Interviewer: The target is a bacterial protein-tyrosine-phosphatase: MHLLFVCTGNICRSPMAERFAIAYSAQLKLANFSASSAGIRAVVGHAIHPSAALVLESLGGDASSFAARQFIPTMAADADLILTMTTAHRDAVLELAPRALHRTFVLAEAARLASEGGAATVADLSHLRAQFPSDSIAQISDPIGQSIEVFETVGAQIADLLQPLIGLCSRSAMPKES

The starting minibinder is: NDDDDDESEEERERRRMRYFIKEQILELLGNILDAIMEFLEENGLEDLADEVEEIFAGLIRIVFRVFAQ

Predicted structure:
């Protein structure tokens, strides 16, 4: 299972999501789980933003050994799920990688389907989205240029949304038979 | 103004409906693209996959342009 997180710069939101997902997968002892991130207009080669790194580490994630990357279509092809911070990010991914449409979700959308939509596996998400369309999807705001409190709010929001999603990844890895 | 209050709520509902229609169109395009890609693979026509995907990138771009307002 490989999750790809996408935002604009790949220095705040999507790095926090990547590293929270790695931390949560380790807590659940998931085998064969990985996560990565990219930006639609990335600050290529940069480390995680200092305020995002502080928040990430305070919540149990590892901010080290990170370099921002530009999103390219092959990253989407290699991912089982593509998770974006906003609808605008999702639309940008879809324009660049149309074949990933059924694997691309706004993070809050995927979290809702995982917790409230009755998803049994990751493969259920696209079917459930088509059956249970939402009239609004929570957007994860860009914290760049804002106070540390905004970074903390955004980090907590991402961390909370990942819990039902990583739980779904755990259920998807389990054998269906006893 | 009074019109602003009433139009704001009606505009919100129209934006929700436009978003719903946009998402349904994208879902259908994805289903069609997947079906075409399956057909290409089953018939040994994988060399056309990039061209078909480029066509669908163009269709998606049109959808975004139409629903941007």
């Amino acid at each position: 299972m490989h999750l790809l997180f996408v935002c604009t710069g790949n220095i705040c939101r999507s790095p926090m999501a990547e590293r929270f997902a790695i931390a949560y997968s380790a807590q659940l002892k998931l085998a064969n789980f990985s996560a990565s991130s990219a930006g639609i207009r990335a600050v290529v080669g940069h480390a995680i933003h200092p305020s995002a790194a502080l928040v990430l580490e305070s919540l149990g994630g590892d901010a080290s050994s990170f370099a921002a990357r530009q999103f390219i279509p092959t990253m989407a092809a290699d991912a089982d799920l593509i998770l974006t911070m906003t609808t605008a990010h999702r639309d940008a991914v879809l324009e660049l990688a149309p074949r990933a449409l059924h694997r691309t979700f706004v993070l809050a959308e995927a979290a809702r389907l995982a917790s409230e939509g009755g998803a049994a596996t990751v493969a259920d998400l696209s079917h459930l989205r088509a059956q249970f369309p939402s009239d609004s999807i929570a957007q994860i705001s860009d914290p760049i240029g804002q106070s540390i409190e905004v970074f903390e709010t955004v980090g907590a929001q991402i961390a909370d949304l990942l819990q039902p999603l990583i739980g779904l990844c755990s259920r998807s890895a389990m054998p269906k038979e006893s | 103004n009074d019109d602003d209050d009433d139009e704001s709520e009606e505009e919100r509902e129209r934006r929700r409906m436009r978003y719903f229609i946009k998402e349904q169109i994208l879902e259908l395009l994805g289903n069609i693209l997947d079906a075409i890609m399956e057909f290409l693979e089953e018939n040994g026509l994988e060399d056309l996959a990039d061209e078909v995907e480029e066509i669908f990138a163009g269709l998606i771009r049109i959808v975004f342009r139409v629903f941007a307002q």

Designer: Every structure and binding effect here is predicted by a model, not measured.

Interviewer: What is the expected affinity change for the p.Asp2Asn/p.Glu23Trp variant?

Designer: A predicted increase, making it the best design so far. Binder Glu23 forms a salt bridge with target Arg90 but sits near the negative Glu109. Tryptophan instead lies against target Arg90 and Arg129, plausibly relieving repulsion while giving the arginines an aromatic face. Binder position 2 makes no steady contact either way.

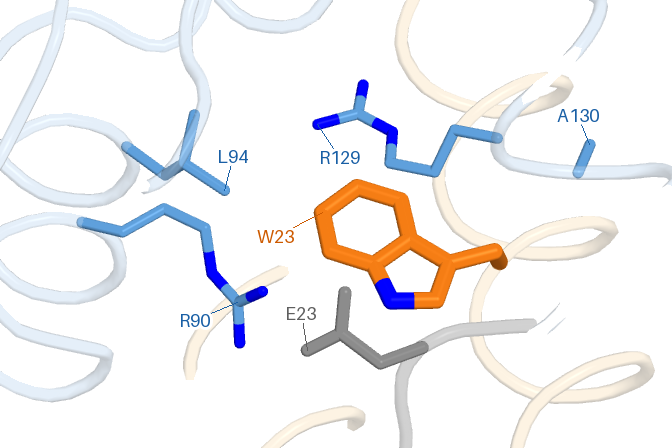
Binder p.Glu23Trp, old side chain gray and new orange, with target Arg90 and Arg129 in blue. Throughout, dashed lines are the polar contacts of just the one model drawn; only those that persist from model to model count as bonds in the text.

Interviewer: Any binding penalty from p.Tyr19Asn/p.Met37Ile?

Designer: Yes, a predicted penalty, so both are dropped. In the binder's first helix, Tyr19 hydrogen-bonds to target Glu109 and touches Pro133; the smaller asparagine trades these for a hydrogen bond to the target's Ser134 backbone. Binder position 37 touches target Arg99 either way, so I suspect the lost ring.

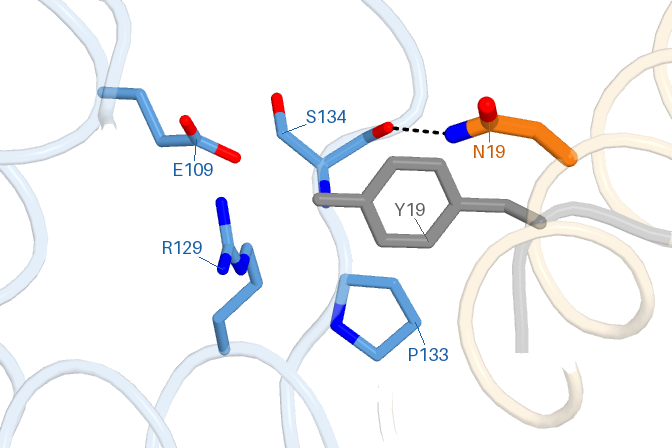
Binder p.Tyr19Asn with target Glu109, Pro133 and Ser134.

Interviewer: Suppose p.Leu33Phe/p.Glu53Gly were present. Would this become a poorer binder?

Designer: Yes, far poorer in the prediction. Binder Leu33 and Glu53 both rest against target Pro98 and Arg99. Phenylalanine keeps only Arg99, while glycine loses both and may loosen the binder's second helix.

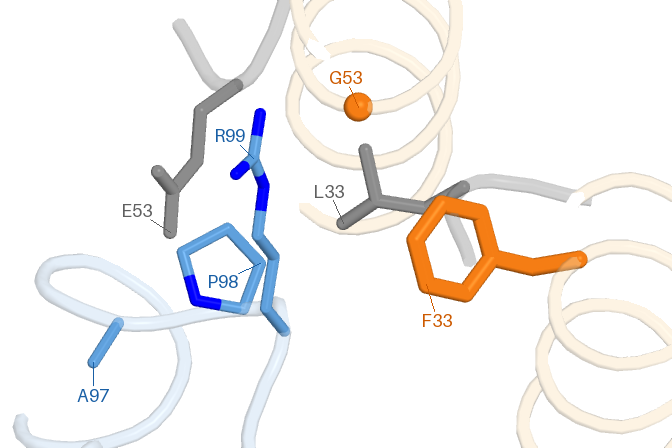
Binder p.Leu33Phe/p.Glu53Gly with target Pro98 and Arg99.

Interviewer: What does p.Leu26Met/p.Glu53Gln do to the strength of the complex?

Designer: It is predicted to weaken it. Methionine preserves binder Leu26's contact with target Leu101. Glutamine loses target Pro98 and removes a negative charge beside Arg99, which may be the cost.

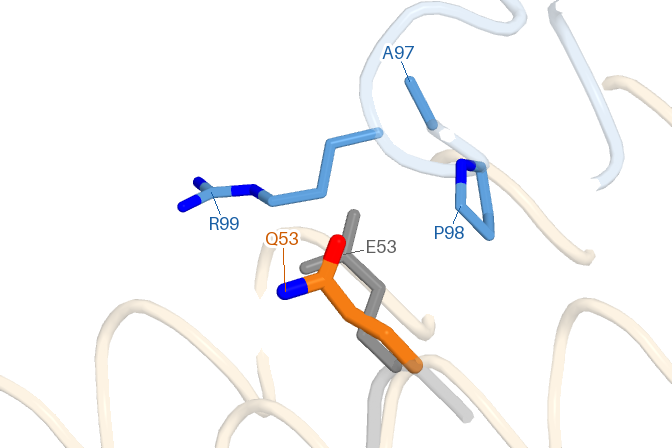
Binder p.Glu53Gln with target Pro98 and Arg99.

Interviewer: Should I prioritize p.Leu26Met/p.Phe64Arg when choosing binders to make?

Designer: No particular reason; predicted binding is about unchanged, and neither is kept. Binder Phe64 lies against target Asp91, Leu94 and Glu95. Arginine gives up Leu94 but forms salt bridges with both acids, perhaps an even trade.

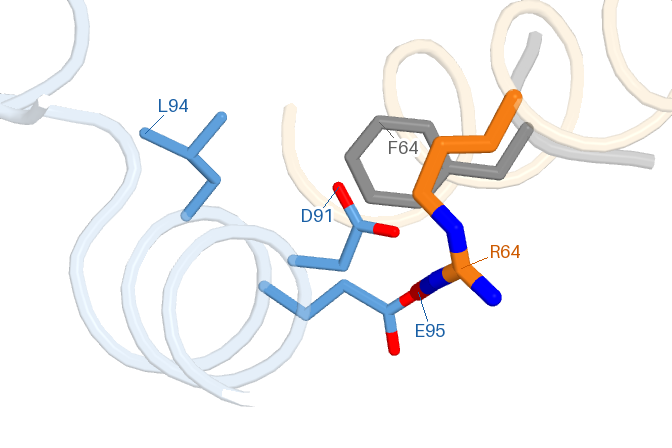
Binder p.Phe64Arg with target Asp91, Leu94 and Glu95.

Interviewer: How is affinity expected to change with p.Glu53Asp/p.Phe64Leu?

Designer: It is expected to rise, and this becomes the best design so far. The binder's shorter Asp53 gains a salt bridge with target Arg99, while Leu64 retains only the contact with target Asp91. The bridge could explain the gain, but neither change is isolated.

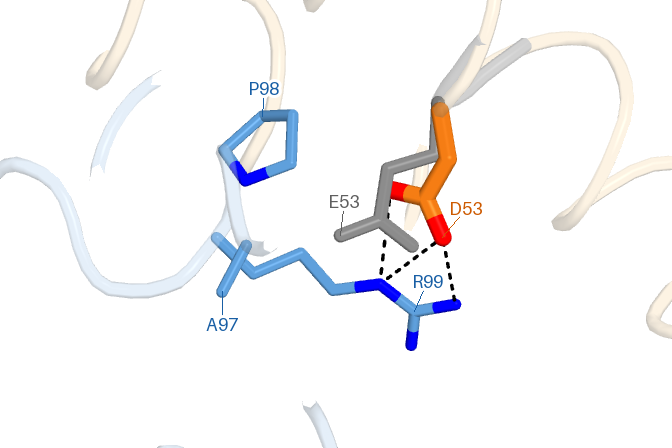
Binder p.Glu53Asp with target Pro98 and Arg99.

Interviewer: Any penalty from p.Arg15Asn/p.Gly30Glu?

Designer: Yes, a large predicted one. Asparagine loses binder Arg15's faint contact with target Asp135. Binder Gly30 only grazes target Leu101 and His102; glutamate presses against both and hydrogen-bonds to His102. Meanwhile, binder Trp23 and Glu27 lose contacts, suggesting that the added bulk displaces the helix.

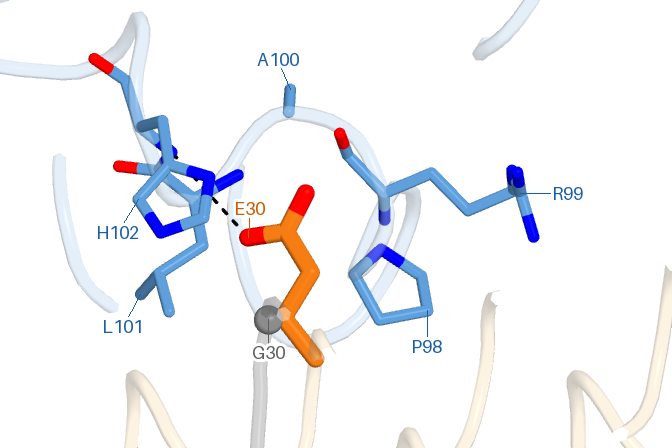
Binder p.Gly30Glu with target Leu101 and His102.

Interviewer: Suppose p.Met37Ile/p.Gln69Asp were present. Would binding be poorer?

Designer: No, it is predicted to be better, and both carry forward. Isoleucine keeps methionine's contact with target Arg99. The binder's last residue, previously without a steady partner, now touches target Thr87 and forms a salt bridge with Arg90. That new anchor may outweigh the like charge of nearby target Asp91.

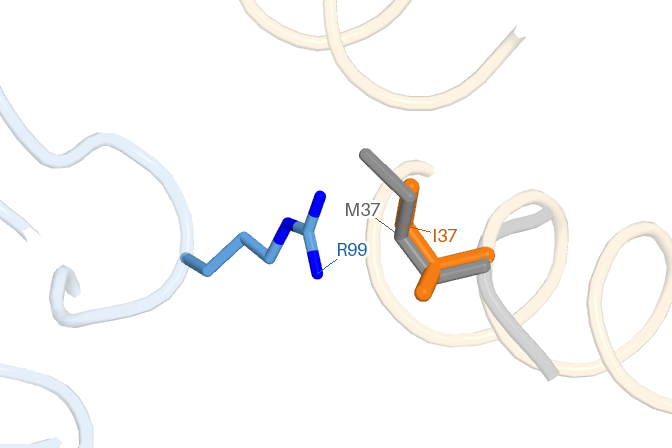
Binder p.Met37Ile with target Arg99.

Interviewer: What does p.Ile60Asn/p.Leu64Asn do to the complex?

Designer: It weakens it greatly in the model. Binder Ile60 sits against a nonpolar patch of target Leu94, Pro98 and Leu101. Binder Asn60 instead hydrogen-bonds to the target's Leu94 backbone, and Asn64 to target Glu95. Those bonds probably cannot repay the lost hydrophobic packing.

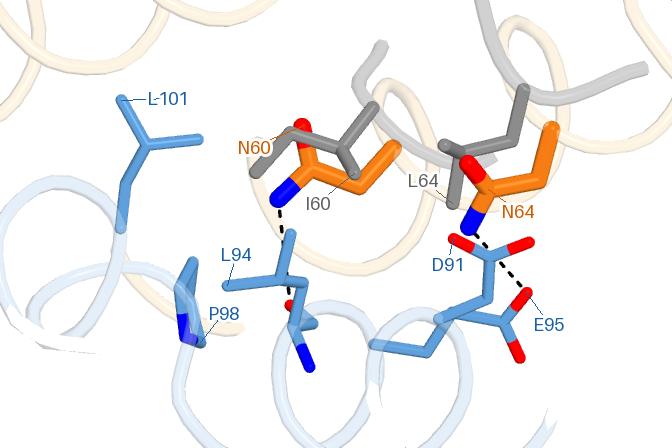
Binder p.Ile60Asn/p.Leu64Asn with target Leu94, Glu95, Pro98 and Leu101.

Interviewer: Should I prioritize p.Tyr19Arg/p.Leu64Val?

Designer: No, predicted binding falls sharply. In the best design so far, Tyr19 hydrogen-bonds to target Glu109 and nestles among Arg129, Pro133, Ser134 and Ile137. Arginine reaches for the target backbone at Ser134 and Asp135, apparently leaving that niche unfilled. Valine, like leucine, touches target Asp91.

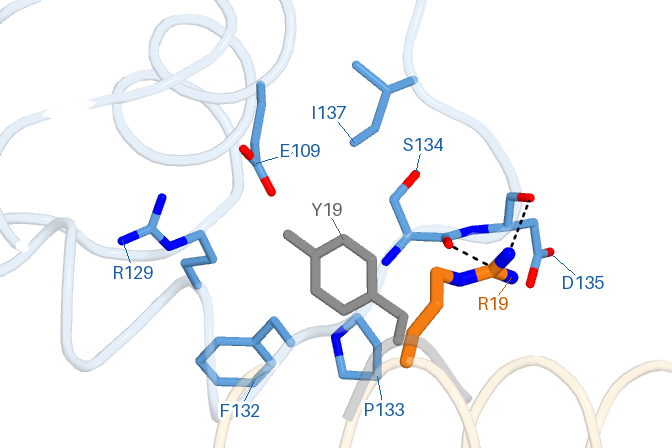
Binder p.Tyr19Arg with target Glu109, Pro133, Ser134 and Asp135.

Interviewer: What affinity change is expected for p.Tyr19Phe/p.Leu64Arg?

Designer: A predicted decrease. Phenylalanine lacks the hydroxyl that bonds to target Glu109 and keeps only the Pro133 contact. Arginine adds salt bridges to target Asp91 and Glu95. Since it appears in an earlier neutral variant, the missing hydroxyl seems the likelier cause.

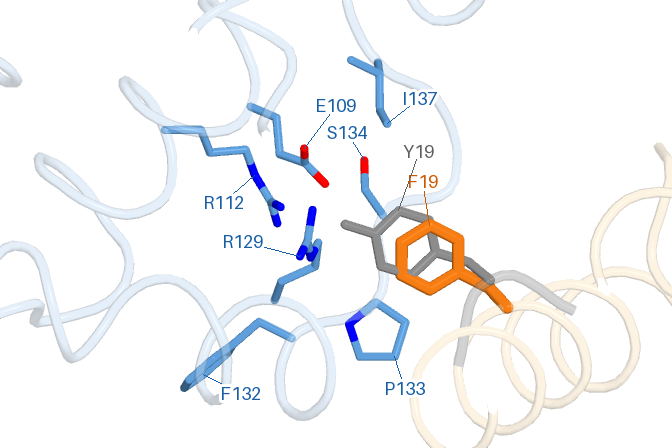
Binder p.Tyr19Phe with target Glu109 and Pro133.

Interviewer: Any binding penalty from p.Trp23Thr/p.Leu26Ala?

Designer: Yes, a large predicted penalty. Binder Trp23 rests on target Arg90, Arg129 and Ala130, and binder Leu26 on target Leu101. Shrinking both presumably removes that support, but the model cannot place this variant reliably, so its contacts are unknown.

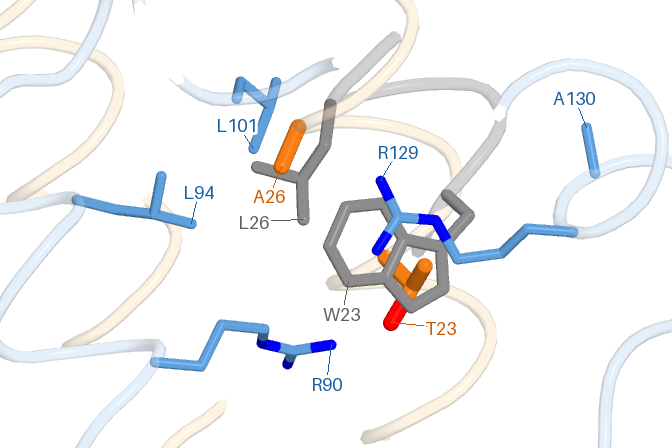
Binder p.Trp23Thr/p.Leu26Ala with target Arg90, Leu101 and Arg129.

Interviewer: Suppose p.Glu41Gln/p.Asp53Glu were present. Would the binder be poorer?

Designer: No, it is predicted to be about as good, and neither is kept. Binder position 41 only brushes target Arg99 either way. Binder Glu53 loses the salt bridge to Arg99 but still lies against it and target Pro98, so that bridge may matter less than it first appears.

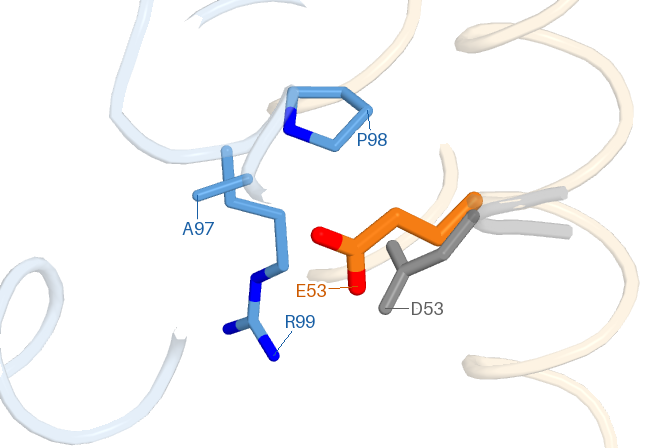
Binder p.Asp53Glu with target Pro98 and Arg99.

Interviewer: What does p.Trp23Glu/p.Leu33Met do to the complex's strength?

Designer: It greatly weakens the modelled complex. Methionine preserves binder Leu33's contacts with target Pro98 and Arg99. Glutamate regains its salt bridge with target Arg90, seemingly a poor substitute for tryptophan's broad contact with Arg90, Arg129 and Ala130.

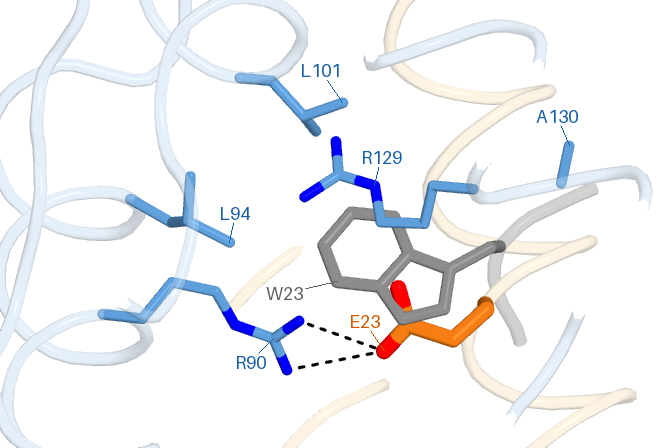
Binder p.Trp23Glu with target Arg90, Arg129 and Ala130.

Interviewer: Should I prioritize p.Arg12His/p.Trp23Glu?

Designer: No, predicted binding drops steeply. Histidine loses binder Arg12's contact with target Asp135. Glutamate again pairs with target Arg90, now close to the negative Asp91. Losing tryptophan is the common thread with the previous variant, and probably the main cost.

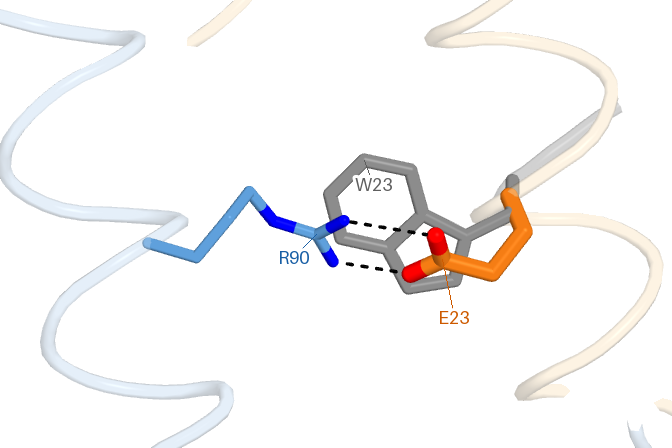
Binder p.Trp23Glu with target Arg90, the old binder laid onto the new pose.

Interviewer: Which design is best overall?

Designer: The one carrying p.Asp2Asn/p.Glu23Trp/p.Met37Ile/p.Glu53Asp/p.Phe64Leu/p.Gln69Asp. It is predicted to bind far better than the start, with a confidently modelled interface: NNDDDDESEEERERRRMRYFIKWQILELLGNILDAIIEFLEENGLEDLADEVDEIFAGLIRIVLRVFAD

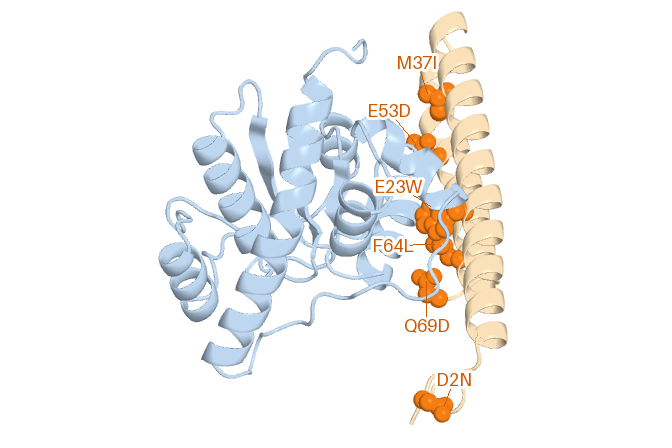
The final complex, target pale blue and binder pale orange, with side chains that differ from the start as orange spheres.

Interviewer: What does this target want from a binder?

Designer: On the binder's first helix, the predictions favor tryptophan at 23 against target Arg90 and Arg129, and tyrosine at 19 with its hydroxyl reaching target Glu109. They favor nonpolar side chains at binder positions 26, 33 and 60, covering the target's Leu94, Pro98 and Leu101 patch.

Around that core, they favor acids at binder 53 and 69, facing target Arg99 and Arg90, and binder arginines near target Asp135. Binder position 64 seems more tolerant, with leucine retained.

They disfavor shrinking the aromatic anchors, making binder position 60 polar, removing the acid at 53 or crowding position 30 with glutamate. Because the changes come in pairs, these preferences are inferences, but added hydrogen bonds and salt bridges repeatedly fail to make up for lost packing at the core.